An isoleucine on a helix, with a lysine and a glutamate nearby, marks the site that this nanobody addresses on an ACT domain-containing protein from Desulfosarcina ovata. Nothing here was measured: all structures and outcomes are computational predictions.

Target sequence: MTLNLKLLPDHLAVCRLPAKRAVPAWALSGTLHAIVWTTEETSIVCQAADVPEDVRAERGWRALAIDGPLDFALTGILVKIAQPLSDAGIPIFALSTFDTDYVLVKDSNLKRAINALAEAGHHVQSIP

Starting nanobody: EVQLVESGGGLVQAGGSLRLSCVASGITLSDDSVAWYRQPPGNERDWVATIFKEITEYADSVKGRFTVSRDNAKNTLYLQMNSLEPEDTATYYCWDISDDIWGQGTLVTVSS

The predicted pose of the binder on its target:
């Protein structure tokens, strides 16, 4: 199955804050931002440029969005993207929304990721 | 310096043909996924065609009229545009998807 993905313009960071932290104002900009609270941490994906320098973060991520909306009954959609990246030895950070899945790769891996996806028959497109 | 430079745009009458070129420097196109996009006046960029290795894909609106090709020796991507219609009027951009680099665009105007 061929999937269409969009390369988002955002340059993202994945940030770690202590559990139950209120949503910081700096986390709320860009095309994609996400906050997940667990009993162990507050995990944030947001524009890397907005992250304060004293915040524990992994910078240098780019996001590939699977074109949605995806039917909840579909299986294996994320794995169709994750498998070729895994086979190429590319670490990912994945997250899902109501409409679709997002796969993040480091900037340094972007060329290899795009080529692995194209080799698997998937198409990466620009956001309009 | 890494750049893509489009050329070959201009004014053409409906039914005519143009060939666009996209010349790369500082990167090698032969291993990359590379695409043509177009931006009609006052509108968003639309996908036109993509080439990766020998695999080509086209937007439905251009199938049968446009052909994307690559000359690896010249490090150049081409878009042959035939049977042009006024709706094809746009600035045409090339995008090296693998390196995430865009050209500056070349304007195509199709008059009735």

Numbering is sequential along each chain, not by an antibody scheme. The isoleucine is the target's I114, touched by the binder's I97 and S98 in CDR3. Binder D32 and D99 form salt bridges with target K111, as does binder K53 with target E119 and binder D100 with target R62. The binder's Y37, W95 and W102 gather around target S126.

## Position 52

What does F to Y at position 52, in CDR2, do? The mutant ranks worse than the starting design. F52 rests against the target's A118 and E119, while tyrosine yields no reliable pose. Its added hydroxyl may be hard to accommodate against this helix.

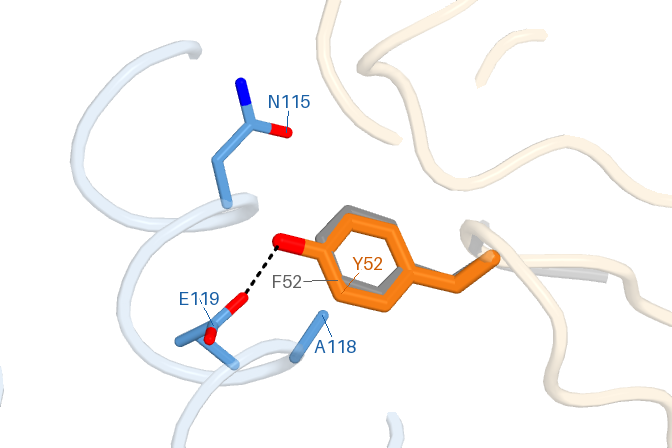
F to Y at position 52, with the old side chain gray, the new one orange, and target N115, A118 and E119 blue. The close-ups each come from a single predicted structure, whose polar contacts are dashed; the text counts only contacts that most of the models share.

## Positions 53 and 100

How do K to T at position 53 and D to R at position 100 fare together? They score far below the start. K53 in CDR2 pairs with target E119, and D100 in CDR3 with target R62; the mutant cannot be placed with confidence. Threonine lacks the charge and arginine reverses it, so either could be responsible.

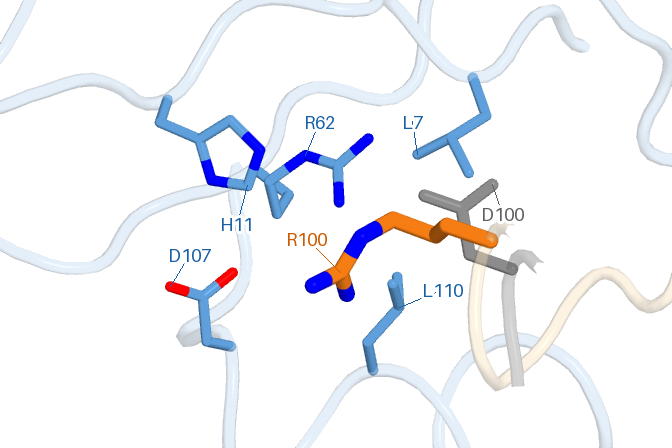
D to R at position 100, overlaid on the earlier pose near target L7 and R62.

## Positions 33 and 99

What follows from S to D at position 33, in CDR1, with D to F at position 99, in CDR3? The ranking is about level, and the starting design stays. S33 only grazes the target helix, whereas D33 hydrogen-bonds to target H11 and forms a salt bridge with R62. F99 gives up the bridge to target K111 and finds no steady partner. The binder sits differently, so a similar rank here describes a different interface.

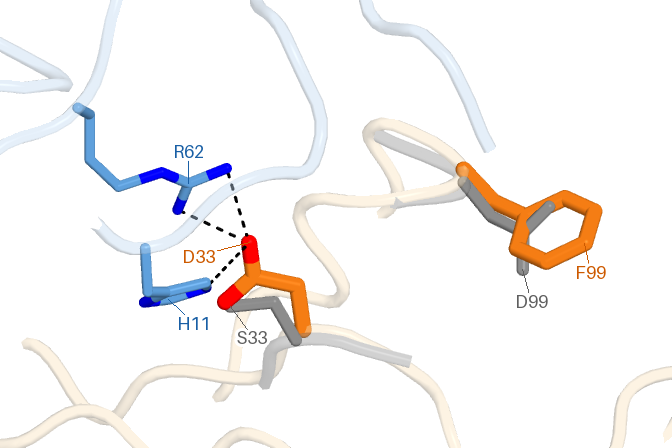
S to D at position 33 and D to F at position 99, with the old binder overlaid on the new pose beside target H11 and R62.

## Positions 52 and 57

What if F to Y at position 52 comes with E to N at position 57, also in CDR2? This ranks far worse than the start. F52 lies on the target helix and E57 against target H123, but the mutant's pose is uncertain. Tyrosine alone costs less, suggesting that asparagine adds a penalty in this pairing.

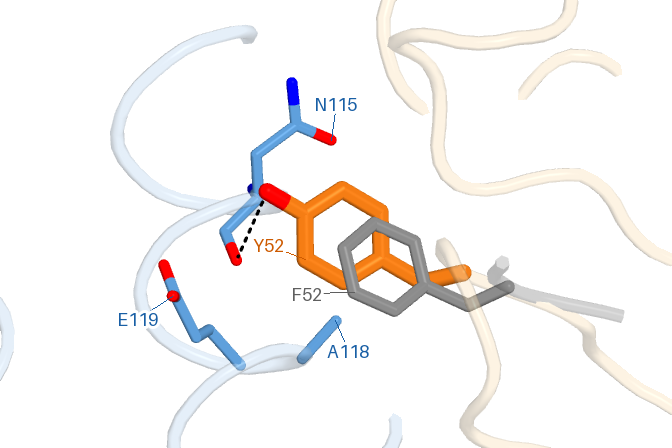
F to Y at position 52, beside target N115, A118 and E119.

## Position 34

Does V to L at position 34, in CDR1, matter? It is computed to be strongly unfavorable relative to the start. V34 has no lasting target contact and the mutant has no dependable pose, so contacts do not explain this. The larger side chain might disturb the nanobody's own packing.

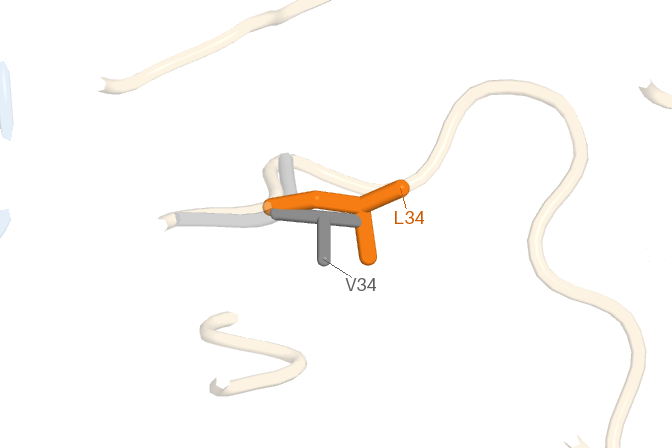
V to L at position 34, with no target residue near enough to show.

## Position 33

Where does S to N at position 33 place the design? It scores far above the start and becomes the best design so far. Serine merely brushes the target's I114, N115 and A118, while asparagine settles against I114. A somewhat larger, uncharged side chain probably fills space that serine leaves open. N33 is carried forward.

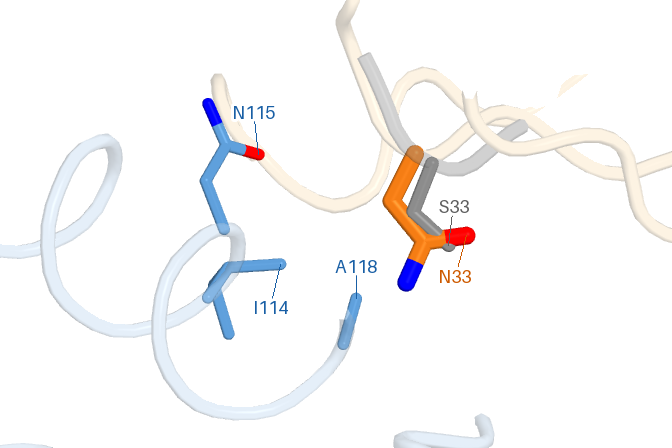
S to N at position 33, facing target I114, N115 and A118.

## Positions 28 and 100

What is the effect of T to N at position 28 with D to Q at position 100? The mutant ranks far worse than the N33 design. T28 in CDR1 only skims target K111, while D100 contacts target L7 and R62. No trustworthy pose emerges. Losing the charge opposite R62 is a plausible cause, though neither change is isolated.

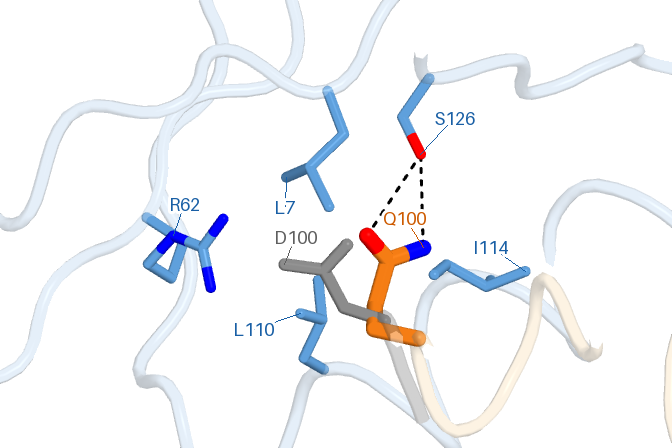
D to Q at position 100, with target residues including L7, R62 and L110.

## Positions 57 and 99

How does the design respond to E to K at position 57 and D to N at position 99? It ranks better, and both changes join N33 in the best design so far. E57 touches and hydrogen-bonds to target H123; K57 instead bonds to the backbone of target G121. N99 loses the salt bridge and scarcely reaches target K111. That bridge appears dispensable in this combination, but the gain cannot be assigned to either change.

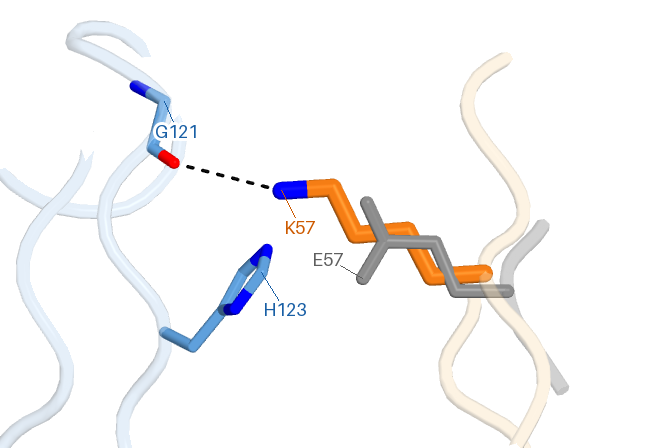
E to K at position 57, near target G121 and H123.

## Positions 57 and 98

What about K to L at position 57 with S to H at position 98? The pair scores far below the best design so far. K57 bonds to target G121, which leucine's side chain cannot do. S98 nestles against target K111 and I114, hydrogen-bonding to N115 and, backbone to backbone, to K111. Histidine may be too bulky there, though the mutant's placement is unresolved.

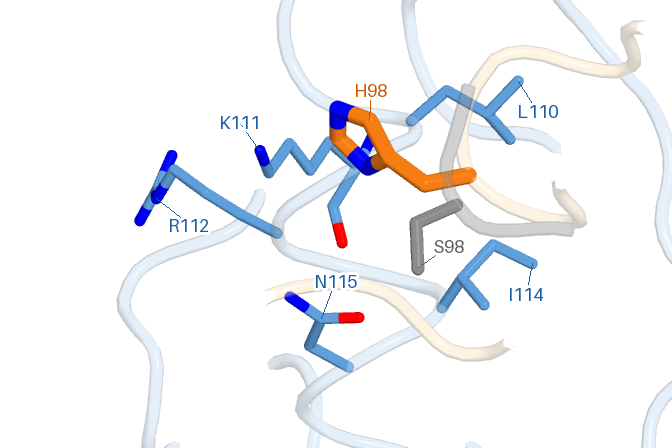
S to H at position 98, overlaid on the earlier pose near target K111, I114 and N115.

## Positions 52 and 97

How does F to Y at position 52 combine with I to M at position 97? The result is computed to be highly unfavorable. F52 covers target N115, A118 and E119, and I97 meets target I114 and V124; the mutant gives no convincing pose. Tyrosine already ranks worse alone in the starting design, so methionine's share is unknown.

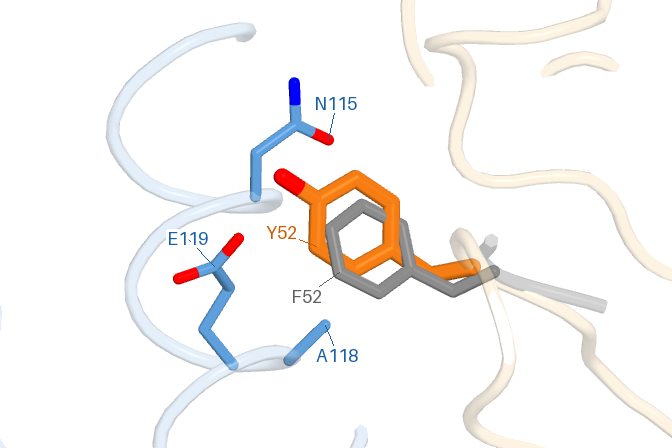
F to Y at position 52, shown with target N115, A118 and E119.

## Positions 53 and 100

Where do K to N at position 53 and D to E at position 100 land? They rank far worse than the best design so far. N53 loses the salt bridge and hardly meets target E119, while E100 retains the contacts with target L7 and R62.

Elsewhere, binder T50 gains a hydrogen bond to target H123, and binder I97 reaches target L7 and Q125. However, the binder's Y37 and W95 stop packing against target S126 and L7, respectively, and S98 loses its backbone bond to target K111. Preserving one salt bridge does not guarantee the surrounding fit.

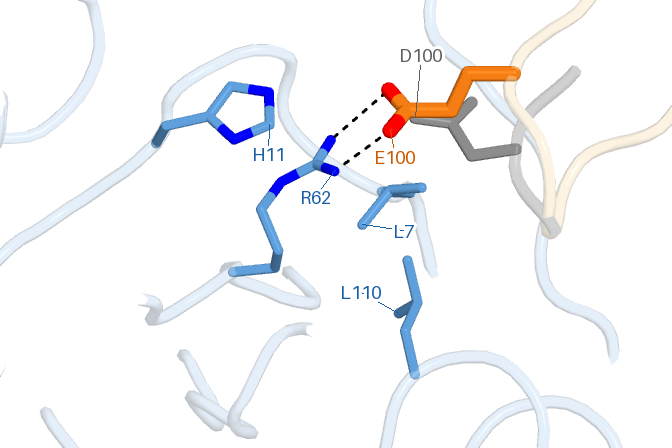
D to E at position 100, beside target L7, H11, R62 and L110.

## Position 97

What happens with I to R at position 97? The mutant scores far below the best design so far. Isoleucine sits against the target's nonpolar I114 and V124, and arginine leaves the pose in doubt. A long, charged side chain probably fits this patch poorly and is costly to remove from water.

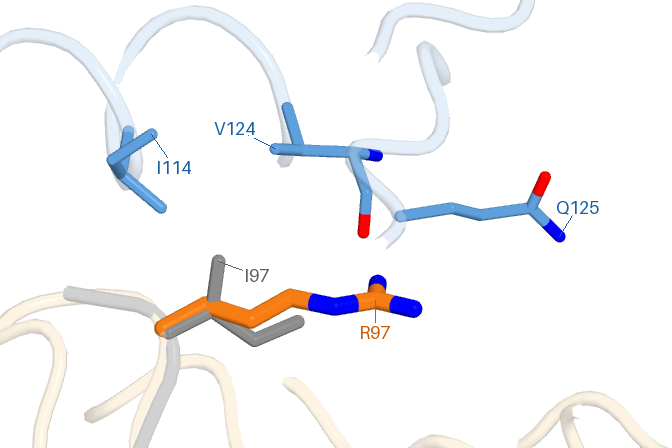
I to R at position 97, overlaid on the earlier pose by target I114, V124 and Q125.

## Positions 31 and 97

How do D to T at position 31 and I to F at position 97 compare with the best design so far? They rank far worse. D31 in CDR1 makes a backbone hydrogen bond to target N115, and I97 occupies the nonpolar patch. The mutant lacks a credible pose. Threonine could in principle keep a backbone bond, so crowding by the ring is plausible but unproven.

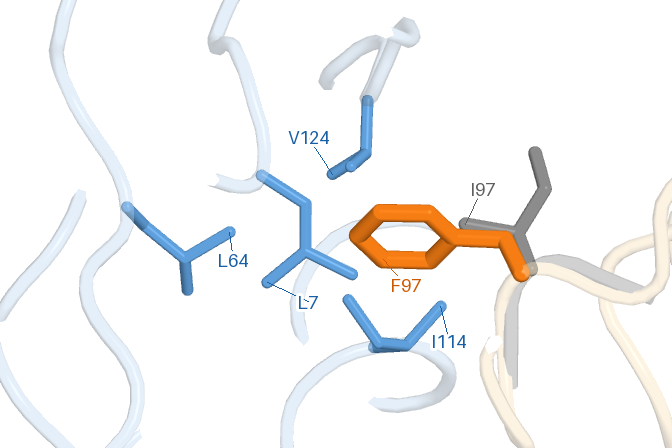
I to F at position 97, overlaid on the earlier pose among target L7, L64, I114 and V124.

## Position 53

What does K to N at position 53 do alone? It is computed to be very unfavorable. K53 lies against target E119 and pairs with its charge; with asparagine, no firm pose is found. A short, neutral side chain presumably cannot replace that interaction. This change could be enough to explain the earlier result with E100.

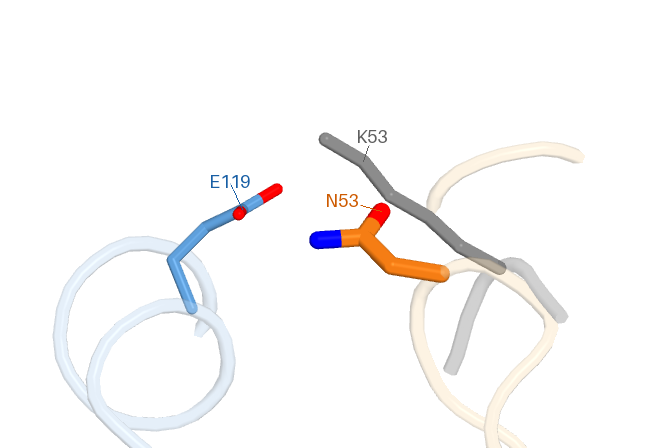
K to N at position 53, overlaid on the earlier pose opposite target E119.

## Positions 33 and 100

What comes of N to L at position 33 with D to V at position 100? This scores far below the best design so far. L33 extends the contact with target I114 to A118 and V124, while V100 keeps target L7 but loses the bridge to R62.

Binder W95 trades target L7 for P128, binder N99 meets target K111, and binder Y37 loses its hydrogen bond and packing with target S126. The added packing may not repay the lost polar interactions, although the two changes cannot be separated.

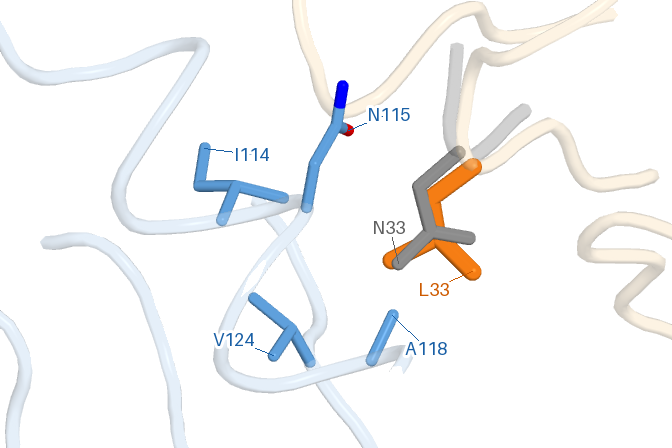
N to L at position 33, facing target I114, N115, A118 and V124.

## Position 97

How does I to P at position 97 rank? It ranks far worse than the best design so far. Isoleucine's contacts with target I114 and V124 give way to an uncertain pose. Proline has less reach and restricts the backbone, which could distort CDR3 beside S98.

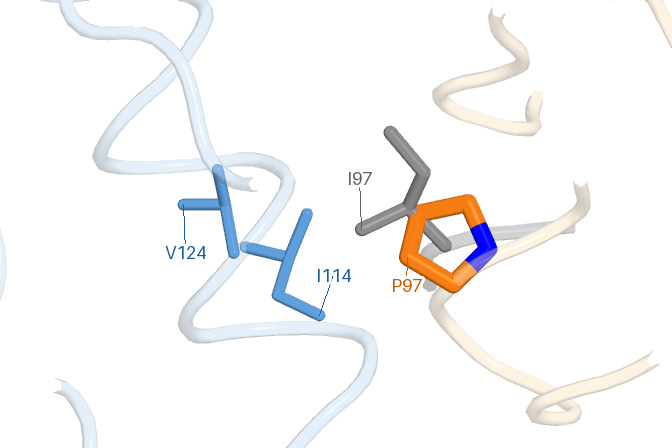
I to P at position 97, next to target I114 and V124.

## Positions 57 and 97

What if K to N at position 57 accompanies I to F at position 97? The combination is computed to be strongly unfavorable. K57 reaches the backbone of target G121 and I97 touches target I114 and V124, but the mutant cannot be reliably positioned. Both mutants containing F97 fare poorly, which suggests limited room without isolating the cause.

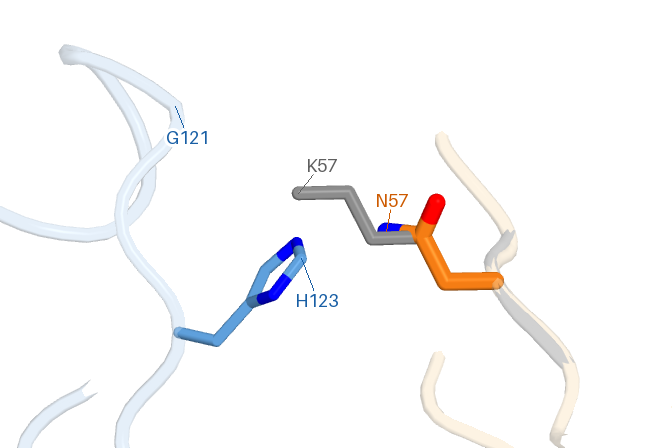
K to N at position 57, overlaid on the earlier pose near target G121 and H123.

## Positions 33 and 97

How do N to V at position 33 and I to V at position 97 fare? The mutant scores above the best design so far, and both changes are kept. V33 still touches target I114, and V97 still meets target I114 and V124, so the contacts do not explain the gain. Compact, branched side chains may fit together better around I114, but neither earns separate credit.

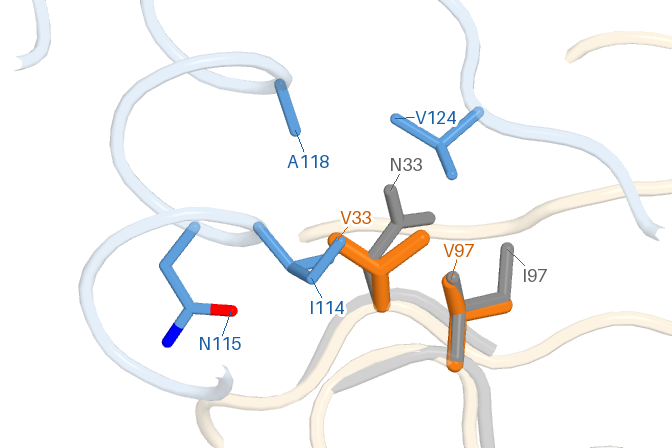
N to V at position 33 and I to V at position 97, with target I114, N115, A118 and V124.

## What the target wants

The overall best design carries S to V at position 33, E to K at position 57, I to V at position 97 and D to N at position 99. It ranks far better than the start, and its interface is predicted with confidence.

Final sequence: EVQLVESGGGLVQAGGSLRLSCVASGITLSDDVVAWYRQPPGNERDWVATIFKEITKYADSVKGRFTVSRDNAKNTLYLQMNSLEPEDTATYYCWDVSNDIWGQGTLVTVSS

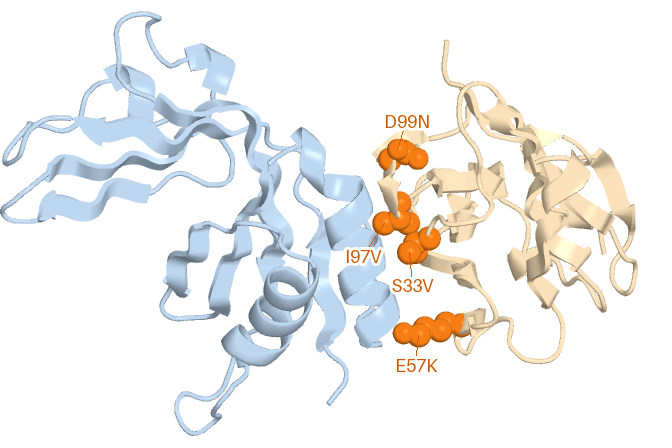
The whole final complex, with the target pale blue, the binder pale orange, and side chains that differ from the start as orange spheres.

The predictions favor modest, uncharged side chains around target I114, with valines at binder positions 33 and 97 the best pairing tried. Along the same helix they favor retaining the binder's F52 and small, hydrogen-bonding S98. Complementary charges surround this center: binder K53 opposite target E119 has the most direct support, while D100 opposite target R62 is tested only in paired changes. Binder K57 and a neutral N99 are favored together.

The binder's D32 bridge to target K111 and its aromatic Y37, W95 and W102 around target S126 also form part of the modelled interface, though none is varied. The predictions argue against arginine or proline at binder position 97, tyrosine at 52, asparagine at 53 and leucine at 34. Less directly, they discourage bulkier residues at 97 or 98 and giving up the negative charge at 100.